# Minibinder replacements against a DUF4160 protein

The target was a DUF4160 domain-containing protein from the Bacteroidota/Chlorobiota group.

Target sequence: MPTVFEILGYRFFFYSNESNEPIHVHVEKGDAEAKIWMNPILEQYAYGFKSRERKEIIKLAKENSDKIIKSWNEHFKK

Starting binder sequence: ESELARRARRFARAVNDGELTIQQILSVANDLRHLDLSESERRLYKRIAKVFYRYVEAAEAGESEDIDMVAEVEEAVQ

Folding the sequences together gives this model.
Amino acid sequence: MPTVFEILGYRFFFYSNESNEPIHVHVEKGDAEAKIWMNPILEQYAYGFKSRERKEIIKLAKENSDKIIKSWNEHFKK
Amino acid sequence: ESELARRARRFARAVNDGELTIQQILSVANDLRHLDLSESERRLYKRIAKVFYRYVEAAEAGESEDIDMVAEVEEAVQ
């Protein structure tokens, strides 16, 4: 599962195989995990994150959206 | 421990903790199939997915309160 980047203990990554879903990114920290759509940027699910961390993840996804989208297209050849 | 089993246990804990809606439970079960699964892991995935879908059916019928998803997933991983 390729890492896009790590920041503040959050690992932003993709699952290995294409799901035919809209562009999204997974985020993990310890036993916590979230899935974030990128267009528009919205949380699909989150487990184990505090409310502040869920807000921080969305902010980081917005701030790094160009990198996430570029990496998605490169990984899935879109 | 395989990545499939590790993530399935993580999601089972989330279900037990009441942190996922029915739709989110369906989403996490579906997402596990996008891991890079070996042949034996694809068979394990089918067992794990049945556990999550049975929980969803029980939850929709109001019959899920006594289901321990961590125990169910551990049994499927055996």

All structures and binding effects described here were computed, not measured.

Mutant 1. D31H replaced binder Asp31 in helix 2, which formed a salt bridge with target Lys35, hydrogen-bonded to Tyr45, touched Tyr15 and lay near Glu21. Binding was predicted to weaken against the reference (the best design so far, here the starting binder). No reliable pose emerged, perhaps because histidine lacks the negative charge that paired with Lys35.

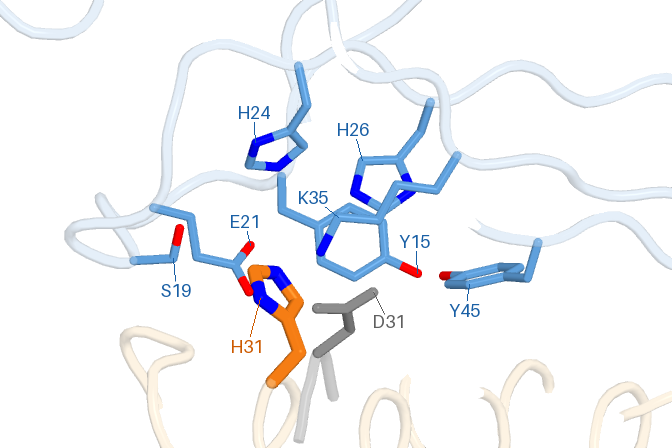
D31H overlaid on the reference pose near target Tyr15, Lys35 and Tyr45, with the old side chain gray, the new one orange and target residues blue. Dashes in these pictures mark polar contacts in a single prediction; the text counts only contacts that most of the models share.

Mutant 2. A14I enlarged binder Ala14, which rested against target Tyr47 from helix 1. The replacement was predicted to destabilize binding. The complex could not be modelled confidently; a branched side chain may not fit so close to the ring.

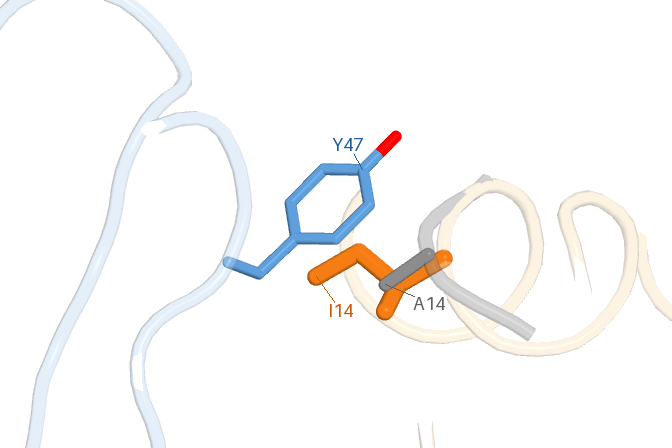
A14I beside target Tyr47.

Mutant 3. F11I and V28A changed binder Phe11, which lay against target Glu33, and Val28, which touched Tyr45. Predicted affinity rose greatly, and this mutant became the reference. Ile11 now packed against target Tyr47, while Ala28 still met Tyr45. Binder Arg10 gained a salt bridge to target Asp31, and binder His34 made further contacts with Asn17. Smaller side chains may have let the helices settle closer, but neither replacement was tested alone.

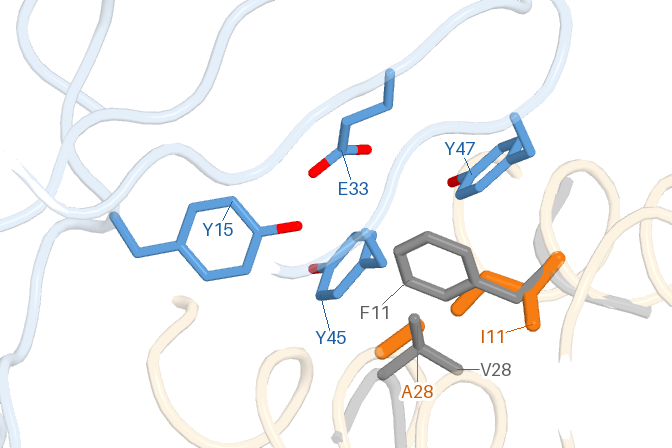
F11I and V28A with target Glu33, Tyr45 and Tyr47.

Mutant 4. R7T replaced binder Arg7 in helix 1, which formed salt bridges with target Glu28 and Glu33, touched Met1 and Phe13, and lay near Arg11. Modelled engagement of the target fell sharply, with no dependable pose. Short, neutral threonine presumably could not substitute for arginine at the two glutamates.

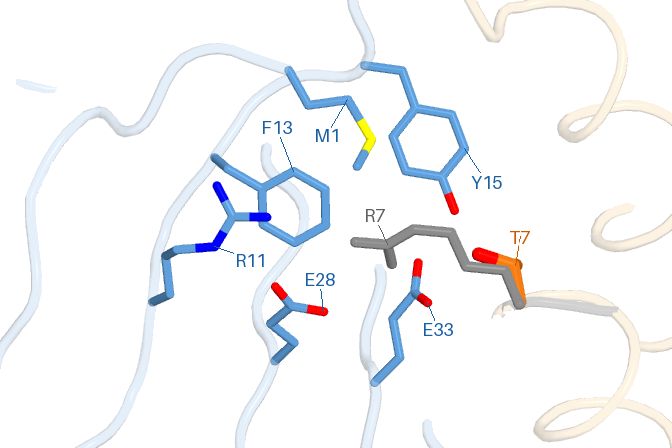
R7T overlaid on the reference pose near target Phe13, Glu28 and Glu33.

Mutant 5. H34N changed binder His34 in helix 2, which touched target Tyr15, Asn17 and Ser19 and made backbone hydrogen bonds with Ser16 and Asn17. The model suggested tighter binding, so this became the reference. Asn34 kept the backbone pairing and added a hydrogen bond to target Ser19. Its compact amide probably suited this polar loop better than a ring.

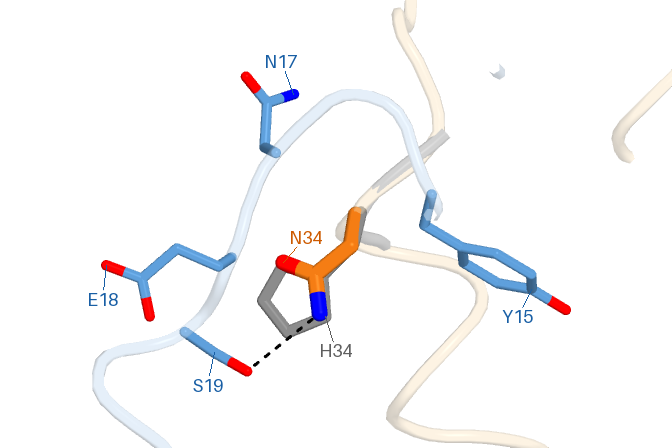
H34N with target Tyr15, Asn17, Glu18 and Ser19.

Mutant 6. Y53E replaced binder Tyr53 in helix 3, which had no persistent contact with the target. Predicted affinity stood above that of the reference, and the replacement was kept. Glu53 made no lasting contact either, while binder Arg7 lost touch with target Met1 and Leu35 lost a backbone hydrogen bond to Asn17. The contacts did not explain the gain.

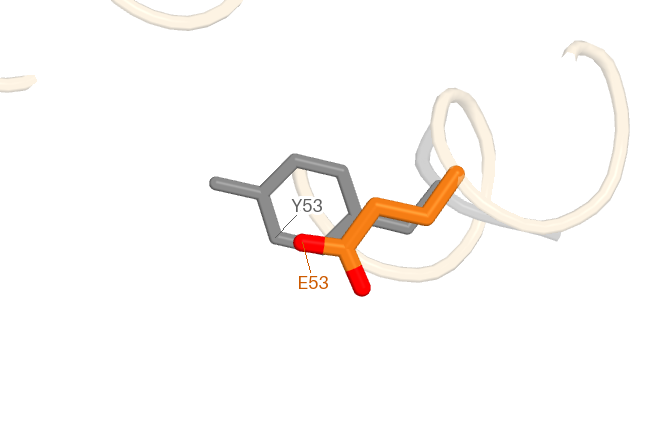
Y53E, with no target residue close enough to draw.

Mutant 7. S27T added a methyl group to binder Ser27 in helix 2, which hydrogen-bonded to target Gln44 and touched Tyr45. Binding was expected to weaken greatly. Thr27 still met Tyr45 but lost the Gln44 bond. Binder Arg10, Asp31 and Asn34 also lost contacts with target Tyr47, His26 and Ser19, respectively, suggesting that the extra bulk shifted the binder.

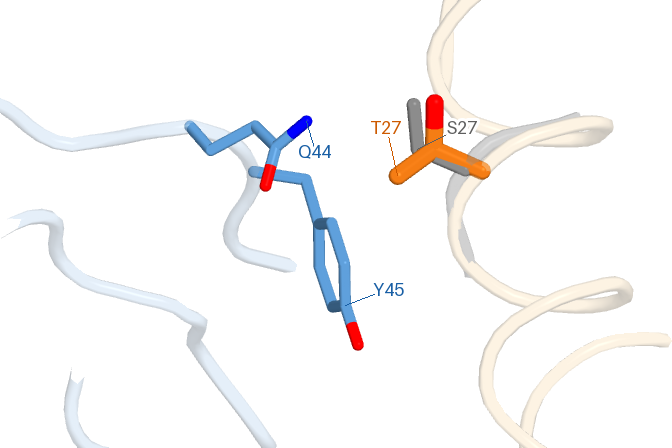
S27T with target Gln44 and Tyr45.

Mutant 8. E19F replaced binder loop residue Glu19, which lay against target Tyr47 and hydrogen-bonded to the Gly48 backbone. The prediction was strongly destabilizing for binding. Phe19 retained the Tyr47 contact but could not make the hydrogen bond, so packing alone seemed insufficient here.

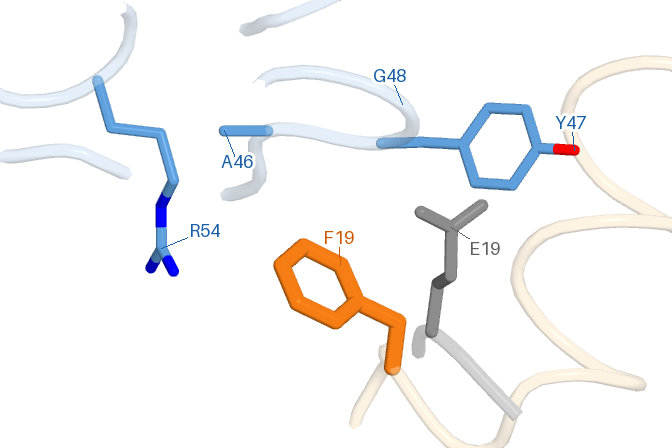
E19F with target Tyr47 and Gly48.

Mutant 9. Q24F and D31Y put aromatic rings on helix 2. Binder Gln24 had bonded to the target Gln44 backbone and touched Tyr45, while binder Asp31 had engaged His26, Lys35 and Tyr45. Computed affinity dropped steeply, and no trustworthy pose was found. Lost polar pairing or crowding at either position could have been responsible.

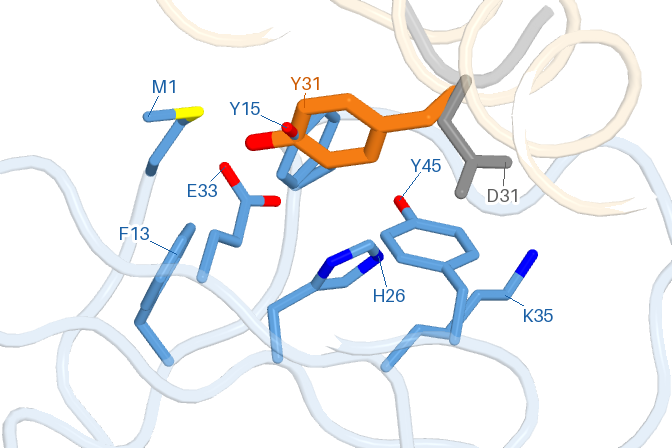
D31Y overlaid on the reference pose near target His26, Lys35 and Tyr45.

Mutant 10. L35V shortened binder loop residue Leu35, which packed against target Met1 and Tyr15. Predicted engagement was reduced. Val35 reached only Tyr15, although binder Glu3 and Arg7 picked up contacts with Met1. Leucine's length was probably needed to span both target residues.

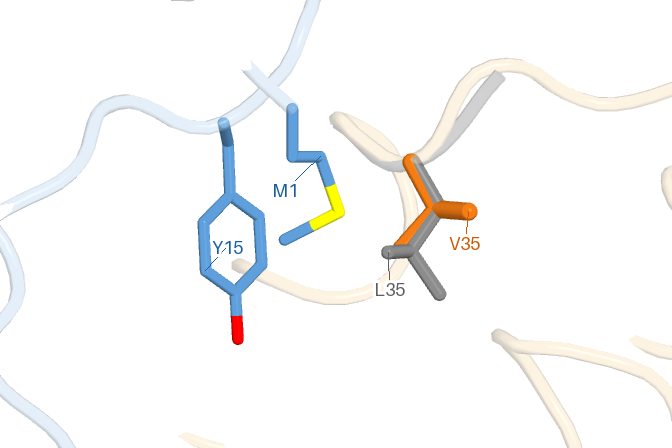
L35V with target Met1 and Tyr15.

Mutant 11. S27Y and D31E enlarged binder Ser27, the partner of target Gln44, and binder Asp31, the partner of Lys35; both also met Tyr45. Modelling pointed to much looser binding and gave no reliable pose. Glutamate preserved the charge, so size may have been the problem, though either replacement could have caused it.

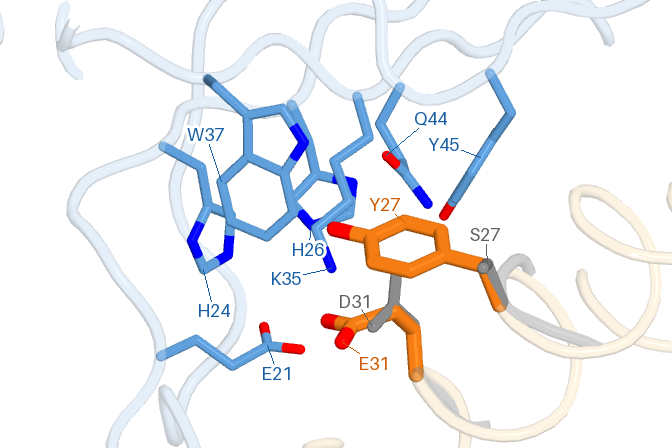
S27Y and D31E overlaid on the reference pose near target Lys35, Gln44 and Tyr45.

Mutant 12. E3R and I11V altered helix 1, where binder Glu3 grazed target Met1 and Ile11 packed against Tyr47. Predicted affinity stood far below the reference. Arg3 found no stable partner, and Val11 only brushed Tyr47. Binder Leu35 left target Tyr15, although a few contacts formed elsewhere. Thinner packing at Tyr47 was a plausible cause, but could not be separated from the charge reversal.

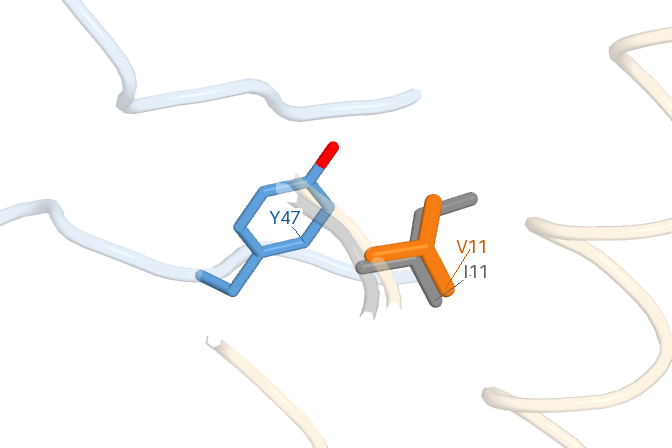
I11V beside target Tyr47.

Mutant 13. I22P and D66G replaced binder Ile22, at the beginning of helix 2, and Asp66, in a loop; neither had a lasting target contact. Binding was predicted to improve, and the pair entered the reference. Both new residues also stayed clear of the target, leaving the gain unexplained by contacts. Proline often suits a helix's first turn and glycine suits loops, so either may have helped the fold.

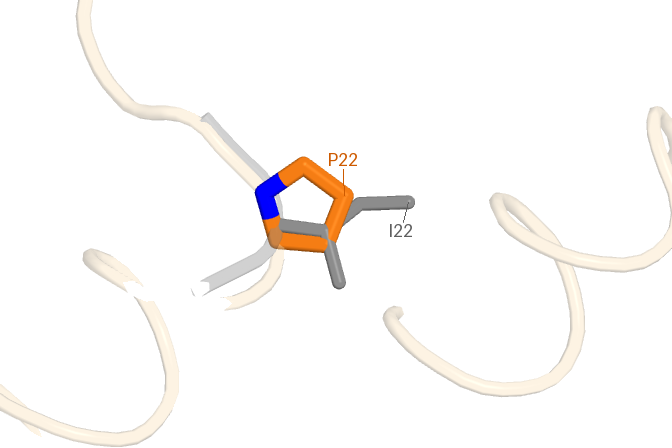
I22P, with no target residue close enough to draw.

Mutant 14. R10A and A28E changed binder Arg10, which paired with target Glu28 and Glu33 and contacted Asp31 and Tyr47, and binder Ala28, which touched Tyr45. The pair was computed to destabilize binding heavily. No dependable pose remained. Removing a positive charge and adding a negative one could each have disfavored this acidic patch.

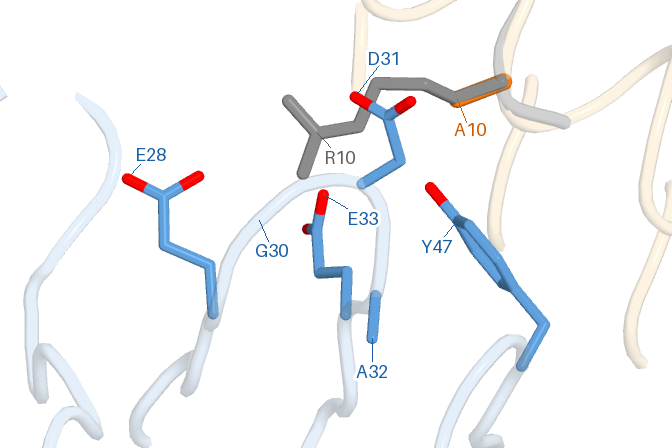
R10A overlaid on the reference pose near target Glu28, Asp31, Glu33 and Tyr47.

Mutant 15. A28P and E75R replaced binder Ala28, against target Tyr45, and Glu75 in helix 4, which had no stable target contact. Expected affinity was greatly lowered. Pro28 still touched Tyr45 and Arg75 stayed unengaged, but binder Gln24 lost target Gln44 and Tyr45, and Glu19 lost Tyr47. A mid-helix proline may have distorted helix 2, though it was not tested alone.

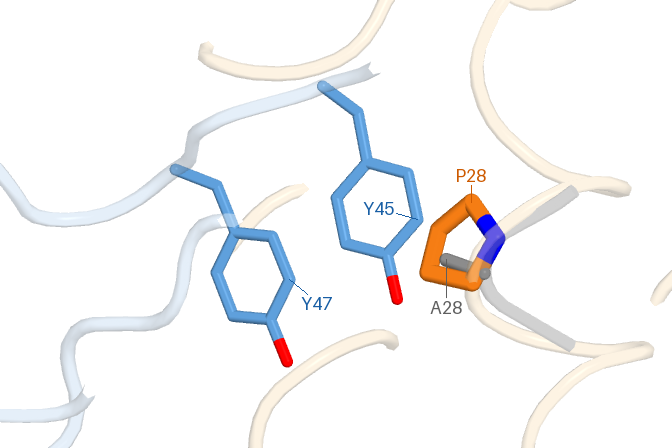
A28P with target Tyr45 and Tyr47.

Mutant 16. E19R reversed the charge of binder Glu19, which contacted target Tyr47 and the Gly48 backbone. Modelled engagement was much reduced. Arg19 held neither contact, and binder Arg10 lost its bond to the target Asp31 backbone. Like phenylalanine, arginine lacks a side-chain hydrogen-bond acceptor, which Gly48 apparently required.

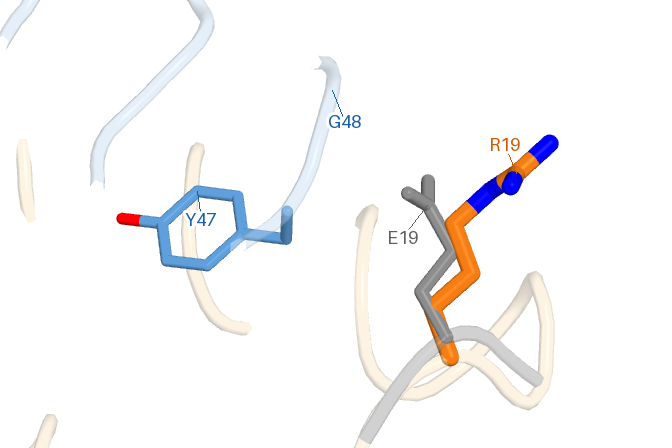
E19R with target Tyr47 and Gly48.

Mutant 17. A28F and R33T changed binder Ala28, against target Tyr45, and Arg33, which hydrogen-bonded to Ser19. The model indicated far looser binding. Phe28 touched target Glu33 and Tyr45, while Thr33 only skimmed Asn17 and Ser19. Binder Asp17 gained a bond to target Tyr47, but Ile11 and Leu20 lost that ring and Ser27 lost Tyr45. Phenylalanine may have wedged the surfaces apart, although losing the Ser19 bond could also have mattered.

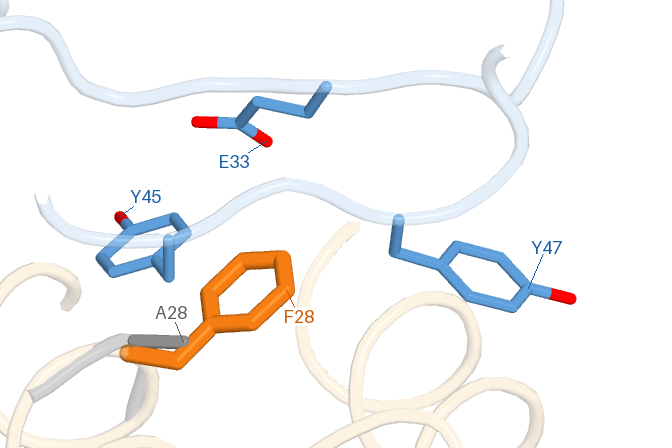
A28F with target Glu33, Tyr45 and Tyr47.

The best design was mutant 13, carrying F11I, I22P, V28A, H34N, Y53E and D66G. It had a confidently modelled interface and was predicted to bind far better than the starting binder.

Final binder sequence: ESELARRARRIARAVNDGELTPQQILSAANDLRNLDLSESERRLYKRIAKVFERYVEAAEAGESEGIDMVAEVEEAVQ

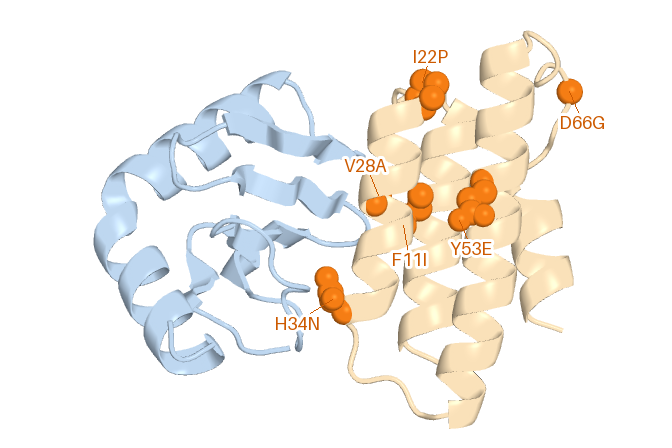
The final complex, with the target pale blue, the binder pale orange and side chains that differ from the start as orange spheres.

Against this target, the predictions favored complementary charges: binder Arg7 and Arg10 facing target Glu28 and Glu33, and a short acid, binder Asp31, facing Lys35. Around target Tyr45 and Tyr47 they favored a close fit, with binder Ala14 and Ser27 kept small and, on evidence from paired replacements, Ile11 and Ala28.

At the edges, the models preferred hydrogen-bonding side chains, notably binder Glu19 at the target Gly48 backbone and Asn34 at Ser19, with Gln24 retained at Gln44. Binder Leu35 supplied the hydrophobic reach to target Met1 and Tyr15. Some predicted gains also came from positions outside the interface.

The predictions argued against removing these salt bridges or the acceptor at binder position 19, adding bulk at 14 or 27, and shortening 35. Large side chains or proline at 28 also appeared unfavorable, though they were only tried alongside other replacements.